# Nanobody substitutions at an acylphosphatase interface

The target is an acylphosphatase from Methylocystaceae.

Target sequence: MRRKALRIIVSGRVQGVGFRAFLAHAAARLELSGFARNRGQDEVETLVAGEATALEDFARLARHGPPGARVESYREEEASAAEAGEAGFVVAPSV

Starting nanobody, numbered sequentially along its chain: QVQLQESGGGVVGPGGSLRLACAFSGRVSSIAFVAWFRQTPGEERDFVAAISLSGGSTSYGDFVEGRFTITRDNAKNTVNLQMNFLKPEDTADYYCAAMMFRGRGFFKIYWGQGTQVTVSS

Predicted structure:
Amino acid sequence: MRRKALRIIVSGRVQGVGFRAFLAHAAARLELSGFARNRGQDEVETLVAGEATALEDFARLARHGPPGARVESYREEEASAAEAGEAGFVVAPSV
Amino acid sequence: QVQLQESGGGVVGPGGSLRLACAFSGRVSSIAFVAWFRQTPGEERDFVAAISLSGGSTSYGDFVEGRFTITRDNAKNTVNLQMNFLKPEDTADYYCAAMMFRGRGFFKIYWGQGTQVTVSS
Repeated sequence: MRRKALRIIVSGRVQGVGFRAFLAHAAARLELSGFARNRGQDEVETLVAGEATALEDFARLARHGPPGARVESYREEEASAAEAGEAGFVVAPSV
Repeated sequence: QVQLQESGGGVVGPGGSLRLACAFSGRVSSIAFVAWFRQTPGEERDFVAAISLSGGSTSYGDFVEGRFTITRDNAKNTVNLQMNFLKPEDTADYYCAAMMFRGRGFFKIYWGQGTQVTVSS
């Protein structure tokens, strides 16, 4: 199996609702490495690397977000596994 | 199915403390994530805190500013929210929610009925 990577950016009511913790939990369950971080005032960015079907499952979860979230915009793009950084999944500093 | 019951709400003065509990029953081994939200009349629910039951990682809403702590009590099948240095703006109904994954890419969320916290000025 080949390790792939995916970058996802969601916007809307996505900050202050536990979105990054939700993504960290999802990544751990799906054995994905990478990060999540707030971007600006209304976006969350996440980049994950791992097995292709796990990435699809992660993306499905990211489209919904945690209970308090309202995702108004979703985009995704392929990324390289190197961009996911070290092993494991971290909540990275806001940008 | 999972049932949730909040407890521990009440009336306290500014600077006081309360400890909320969310007790869950039913298919509890399927719960992946427990969170607390709060709501005032006419407003949407605000995220307060969350804990992963598999890994123990926690997250907090920005307004918490280190004042609240979410923990798991395995012996009692509860998740607790310790609330310190309470302010009048913390007055709200507090709800717990449990998330269960359904397969690898889906989830369902169960909500409790809420417990009122009043911080009188």

All structures and binding effects here are computed rather than measured, and may be mistaken.

## CDR3 and CDR1 at the target's helices

The first design carries F101L in CDR3, where binder Phe101 lies against target His25, Arg29 and Leu61. The substitution is predicted to be neutral, and the starting sequence remains the parent. Leucine retains only the Arg29 contact, which suggests that the ring's other contacts add little in this setting.

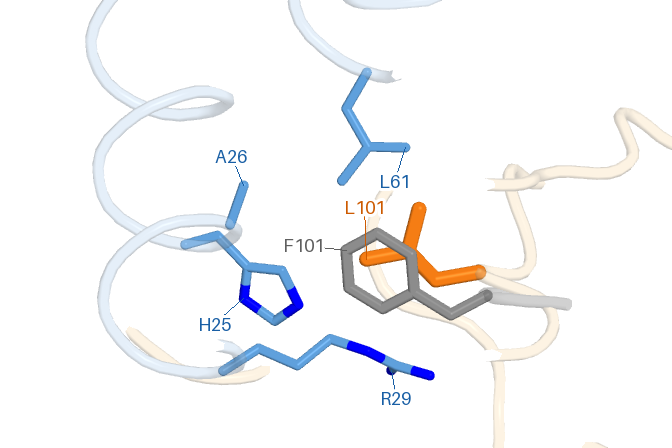
F101L beside target His25, Ala26, Arg29 and Leu61, with the old side chain gray, the new one orange and target residues blue. In every panel, a dashed line is a polar contact in that particular model; the description keeps to bonds found in a majority of the models.

G105R replaces a CDR3 glycine that just grazes target Asp57, Arg60 and Leu61. Predicted affinity is far lower, and glycine stays. No reliable binding arrangement emerges, possibly because a large side chain cannot fit so close to this helix or because the loop needs glycine's flexibility.

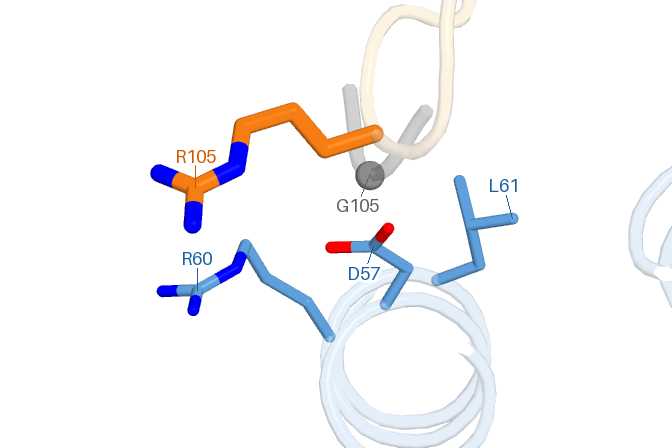
G105R with target Asp57, Arg60 and Leu61.

The next design combines A32S in CDR1 with F101Y. Binder Ala32 rests on target His25, and Phe101 on His25, Arg29 and Leu61. The pair is predicted to be beneficial and becomes the parent. Ser32 hydrogen-bonds to target His25, while Tyr101 meets Arg29 and Leu30. The pose shifts: binder Glu44 gains packing against target Arg13, while binder Phe37, Gly103 and Arg104 lose their respective contacts with target Gly68, Arg29 and Leu30. The new hydrogen bond and the reseated ring may both help, but their contributions cannot be separated here.

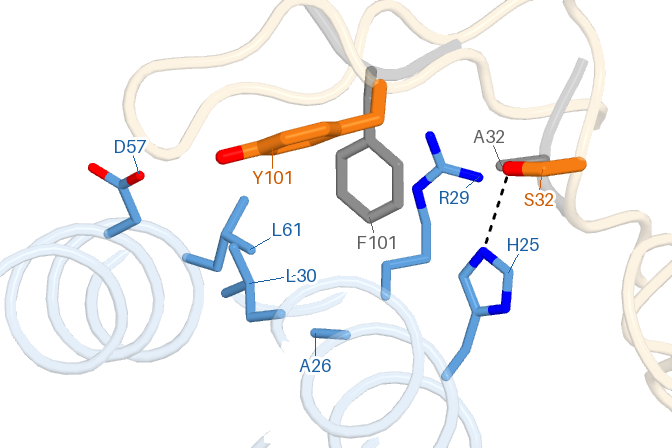
A32S and F101Y with target His25, Arg29, Leu30 and Leu61.

## CDR2 and the middle of CDR3

S59M lengthens a CDR2 residue that makes only glancing contact with target Ala21. Predicted affinity is essentially unchanged, so serine is retained. Methionine reaches target Arg20, Ala21 and Val91, but the added packing may only offset the cost of ordering a flexible side chain.

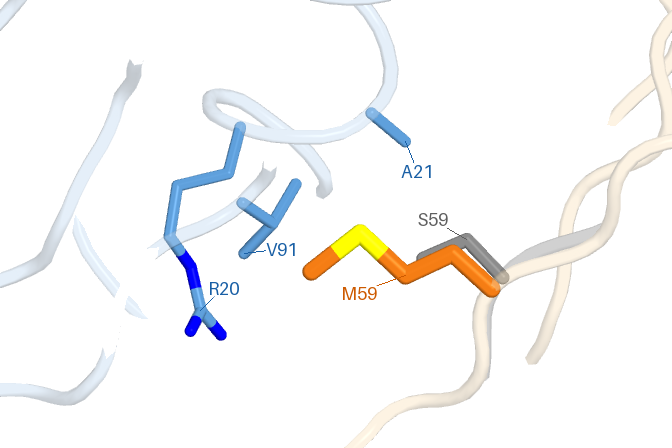
S59M with target Arg20, Ala21 and Val91.

S59T and R104V are introduced together. In the parent, Ser59 skims target Ala21 and CDR3 Arg104 makes a backbone hydrogen bond to target Arg60. The design ranks far lower and is dropped. It cannot be placed on the target with confidence. A branched valine might distort CDR3, although neither substitution is tested alone.

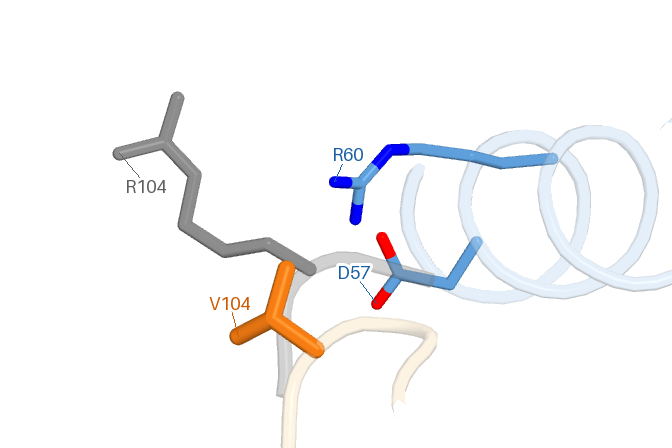
R104V with target Asp57 and Arg60.

S54N alters a CDR2 serine that has no persistent contact with the target. The design ranks level with the parent, which is kept. Asparagine only brushes target Arg29, probably too lightly to matter.

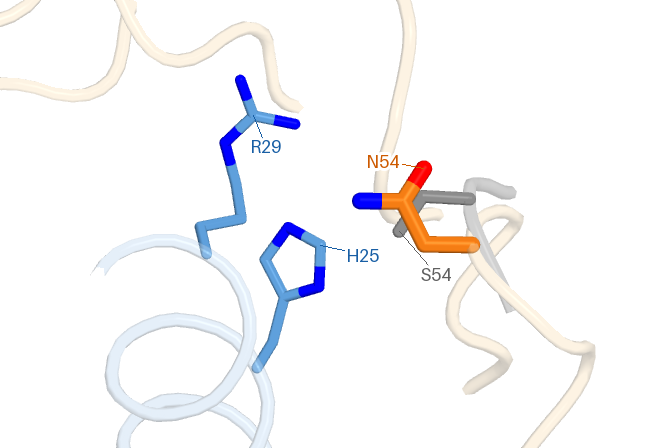
S54N with target His25 and Arg29.

F106T removes a CDR3 ring that, in this parent, scarcely reaches target Leu61. It is predicted to be neutral and is not adopted. Threonine makes the same marginal contact, implying that the ring contributes little to the interface.

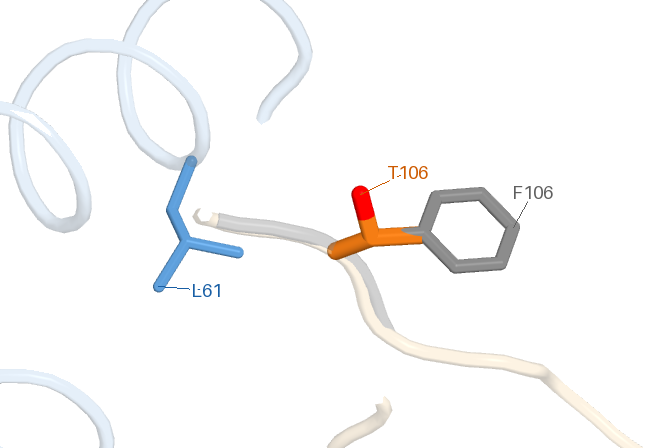
F106T with target Leu61.

## Around target His25, Arg29, Arg60 and Pro67

Y101L replaces the binder tyrosine that sits against target Arg29 and Leu30. The modelled interface deteriorates sharply, and tyrosine stays. Leucine keeps Arg29 but loses Leu30. Elsewhere, binder Asp46 loses its salt bridge to target Arg13, binder Phe107 trades target Phe22 for His64, and binder Arg104 gains packing and a salt bridge with target Asp57. Leucine is tolerated in place of phenylalanine in the starting sequence, so the shifted pose may depend particularly on tyrosine and its reach to Leu30.

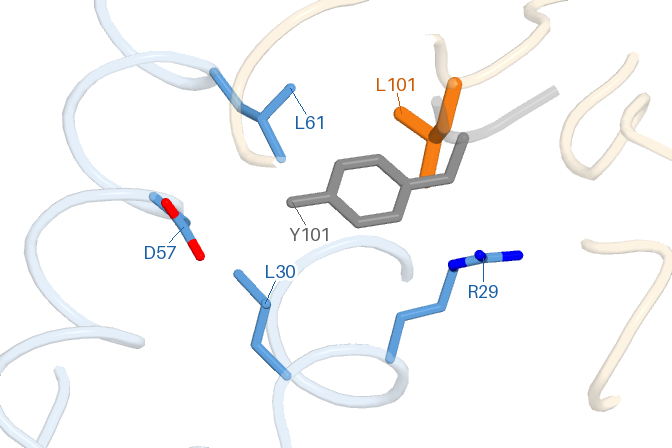
Y101L with target Arg29, Leu30, Asp57 and Leu61.

S32R changes the CDR1 serine that hydrogen-bonds to target His25. It is predicted to be strongly deleterious and is discarded. The complex has no dependable modelled geometry. Arginine is plausibly too long for this site, and it would bring positive charge close to target Arg29.

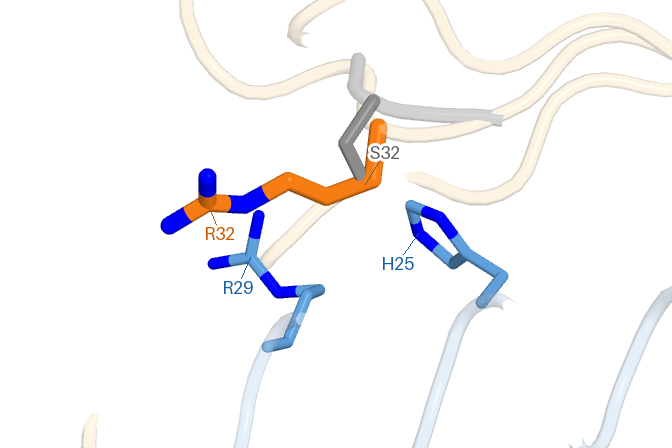
S32R laid onto the parent's pose, with target His25 and Arg29.

Another design pairs S52Y in CDR2 with F107M in CDR3. Ser52 lightly touches target His25, whereas Phe107 spans target Phe22, His25, Arg29 and Leu61. The design is predicted to bind worse, leaving the parent in place. Tyr52 lies against target Ala21 and His25 and hydrogen-bonds to the backbone of Ala21 and Phe22, while Met107 keeps only Phe22 and Leu61. Losing the broad ring at 107 may outweigh the new contacts, but tyrosine could itself be costly.

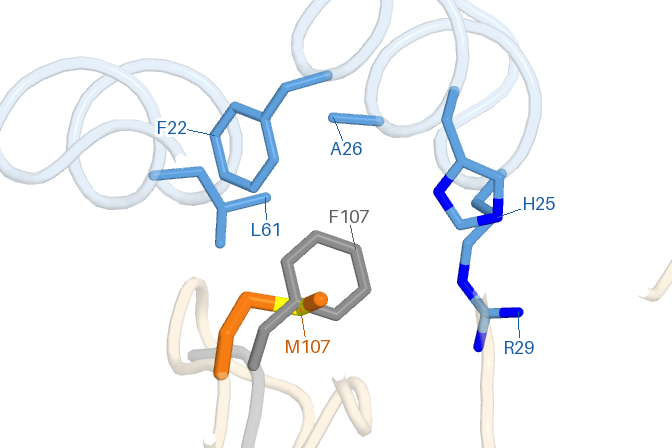
F107M with target Phe22, His25, Arg29 and Leu61.

I109L reshapes a CDR3 side chain that rests on Pro67 in a target loop. Predicted affinity is lower, and the substitution is not kept. Leucine still meets Pro67, so the contacts alone do not explain the difference.

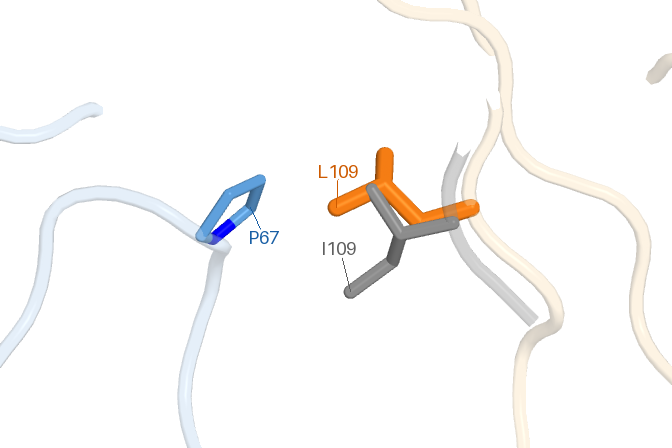
I109L with target Pro67.

F33A and G105H are made together. CDR1 Phe33 covers target Ala21 and His25, and Gly105 sits at the fringe of target Asp57, Arg60 and Leu61. The design ranks far below the parent and is set aside. No well-defined complex is predicted. Loss of the ring, crowding at 105, or both could be responsible.

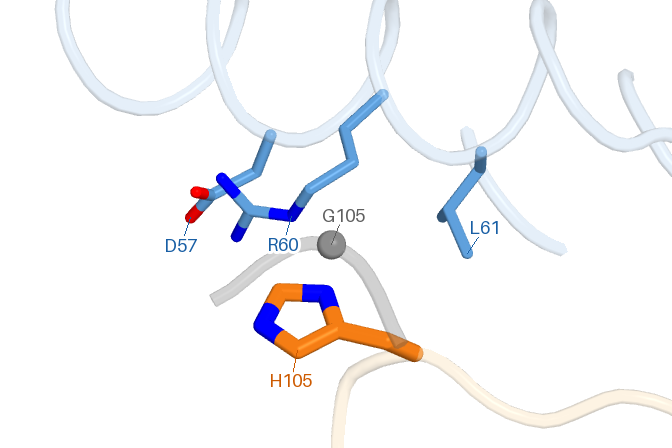
G105H with target Asp57, Arg60 and Leu61.

S32Q puts a longer, uncharged polar residue in place of the serine bonded to target His25. The design is predicted to bind much worse, so Ser32 remains. Glutamine hydrogen-bonds to target Arg29 instead. Binder Phe106 and Phe107 gain contacts with target Arg60 and His64, respectively, but binder Asp46 loses its salt bridge to target Arg13. Together with S32R, this suggests that position 32 needs a short side chain.

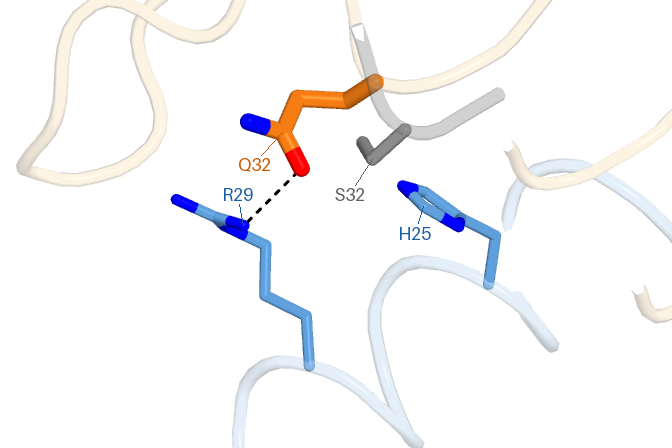
S32Q with target His25 and Arg29.

G105E places an acid at the CDR3 glycine bordering target Asp57, Arg60 and Leu61. Predicted affinity is much lower, and the parent stands. Glutamate does form a salt bridge with target Arg60. Since both charges fare poorly here, side-chain bulk or lost backbone freedom is a likelier cause than electrostatics.

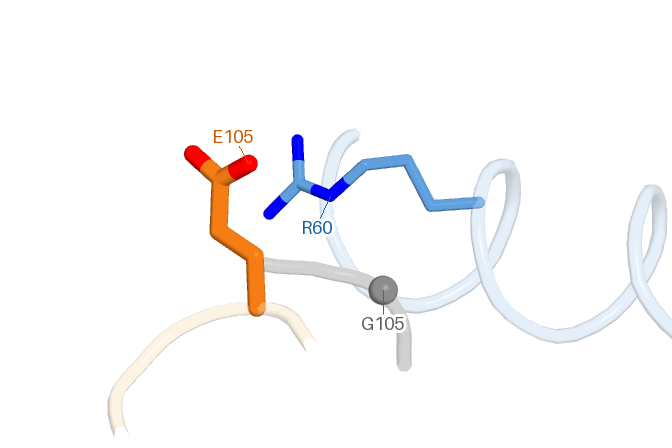
G105E with target Arg60, the parent binder laid onto the new pose.

## CDR2 beside target Arg20 and His25

S52T and S59D change two CDR2 serines in faint contact with target His25 and Ala21, respectively. The modelled interface deteriorates markedly, and neither is carried forward. Thr52 presses on His25 and Asp59 forms a salt bridge with target Arg20. In the binder framework, however, Glu44 loses its salt bridge to target Arg70 and Arg45 its backbone hydrogen bond to target Arg13. The new contacts may draw the binder away from these anchors.

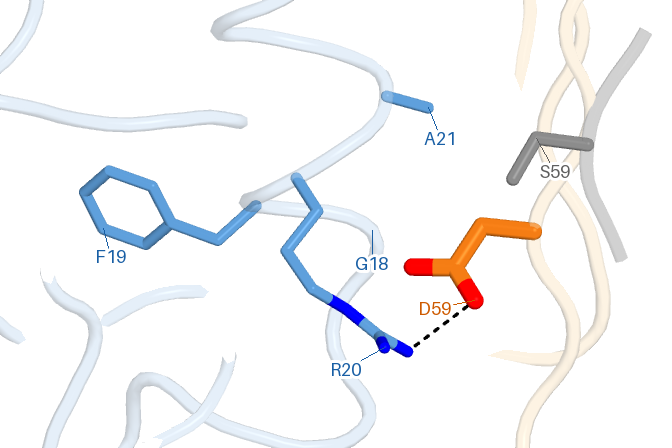
S59D with target Gly18, Phe19, Arg20 and Ala21.

S52T is then made alone, at the serine grazing target His25. It is predicted to be deleterious and is not retained. Threonine's contact with His25 is equally faint, which leaves the decline unexplained. The larger drop in the preceding pair suggests that S59D adds a penalty there despite its salt bridge.

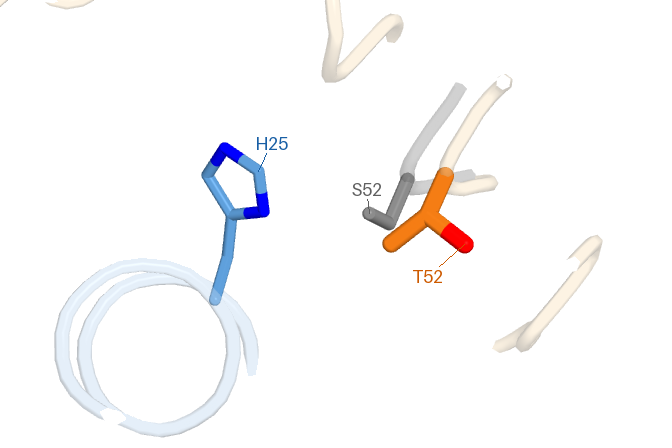
S52T with target His25.

## Near target Phe22 and Pro67

I109V shortens the binder isoleucine lying against target Pro67 by one carbon. The design ranks higher and becomes the parent. Valine preserves that contact, so the gain is not explained by a new partner. Given the result with leucine, a compact side chain branched near the backbone may fit the proline best.

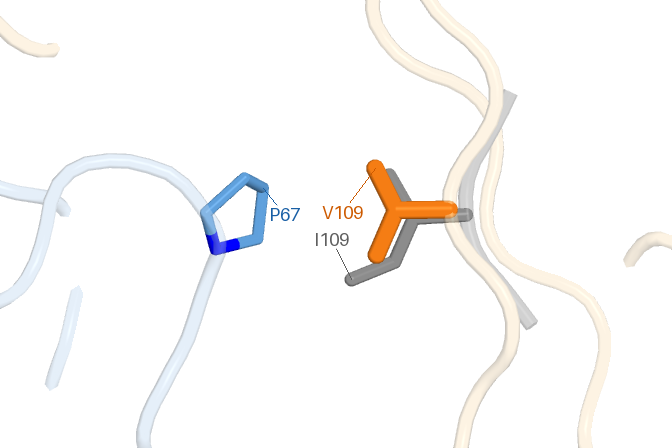
I109V with target Pro67.

F33Y adds a hydroxyl to the CDR1 ring that now contacts target Ala21, Phe22 and His25. Predicted affinity is higher, and this design is the new parent. Tyr33 packs against His25 alone. The more polar ring may suit that neighbor, but the contacts do not account for the gain.

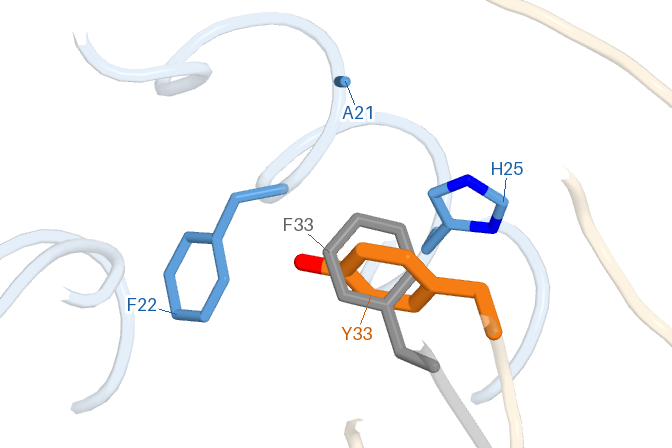
F33Y with target Ala21, Phe22 and His25.

M99L replaces the CDR3 methionine that bridges target Phe22 and Pro67. It is predicted to be neutral, and methionine stays. Leucine touches the same residues, suggesting that either hydrophobic side chain can fill this space.

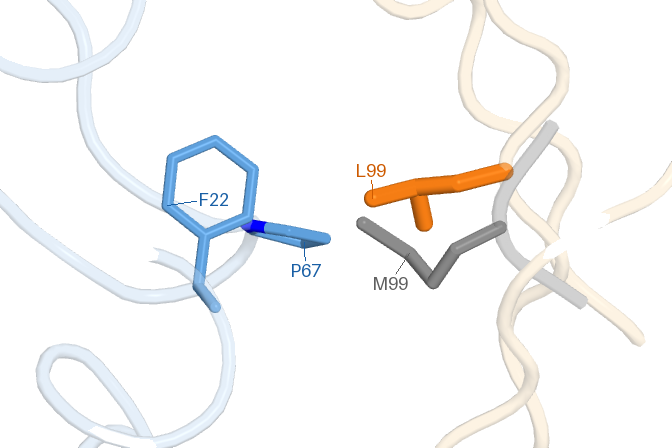
M99L with target Phe22 and Pro67.

## The whole interface

The best design carries A32S, F33Y, F101Y and I109V. It is predicted to bind far better than the starting nanobody, and its interface is modelled with confidence.

Final sequence: QVQLQESGGGVVGPGGSLRLACAFSGRVSSISYVAWFRQTPGEERDFVAAISLSGGSTSYGDFVEGRFTITRDNAKNTVNLQMNFLKPEDTADYYCAAMMYRGRGFFKVYWGQGTQVTVSS

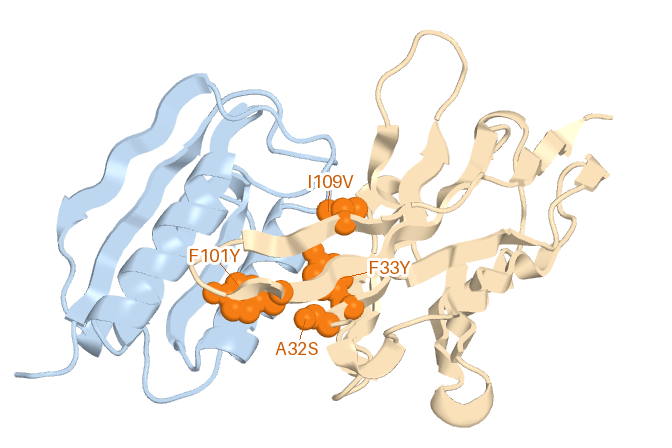
The final complex, with the target pale blue, the binder pale orange and side chains that differ from the start as orange spheres.

The predictions favor a binder that covers the target's helices with aromatic rings: Tyr33 on target His25, Tyr101 on Arg29, Leu30 and Leu61, and Phe107 on Phe22 and Leu61. Around target Pro67 they favor hydrophobic binder residues, with valine at 109 and methionine or leucine at 99, alongside Trp111.

The framework, which is never substituted, supplies polar anchors. Binder Glu44 pairs with target Arg13 and Arg70, Asp46 with Arg13, and Asp62 with Arg20. Binder Arg45 and Phe47 make backbone hydrogen bonds to target Arg13 and Gly16, respectively, and Phe47 also covers Val17 and Gly18.

The predictions also favor keeping binder positions 32, 52 and 105 small, as serine, serine and glycine, while 54, 59 and 106 tolerate the single substitutions tried. They disfavor long side chains at 32, either charge at 105, and leucine in place of Tyr101 or at 109. A new salt bridge is not enough to raise predicted affinity, and designs that lose a polar link to target Arg13 all rank far lower.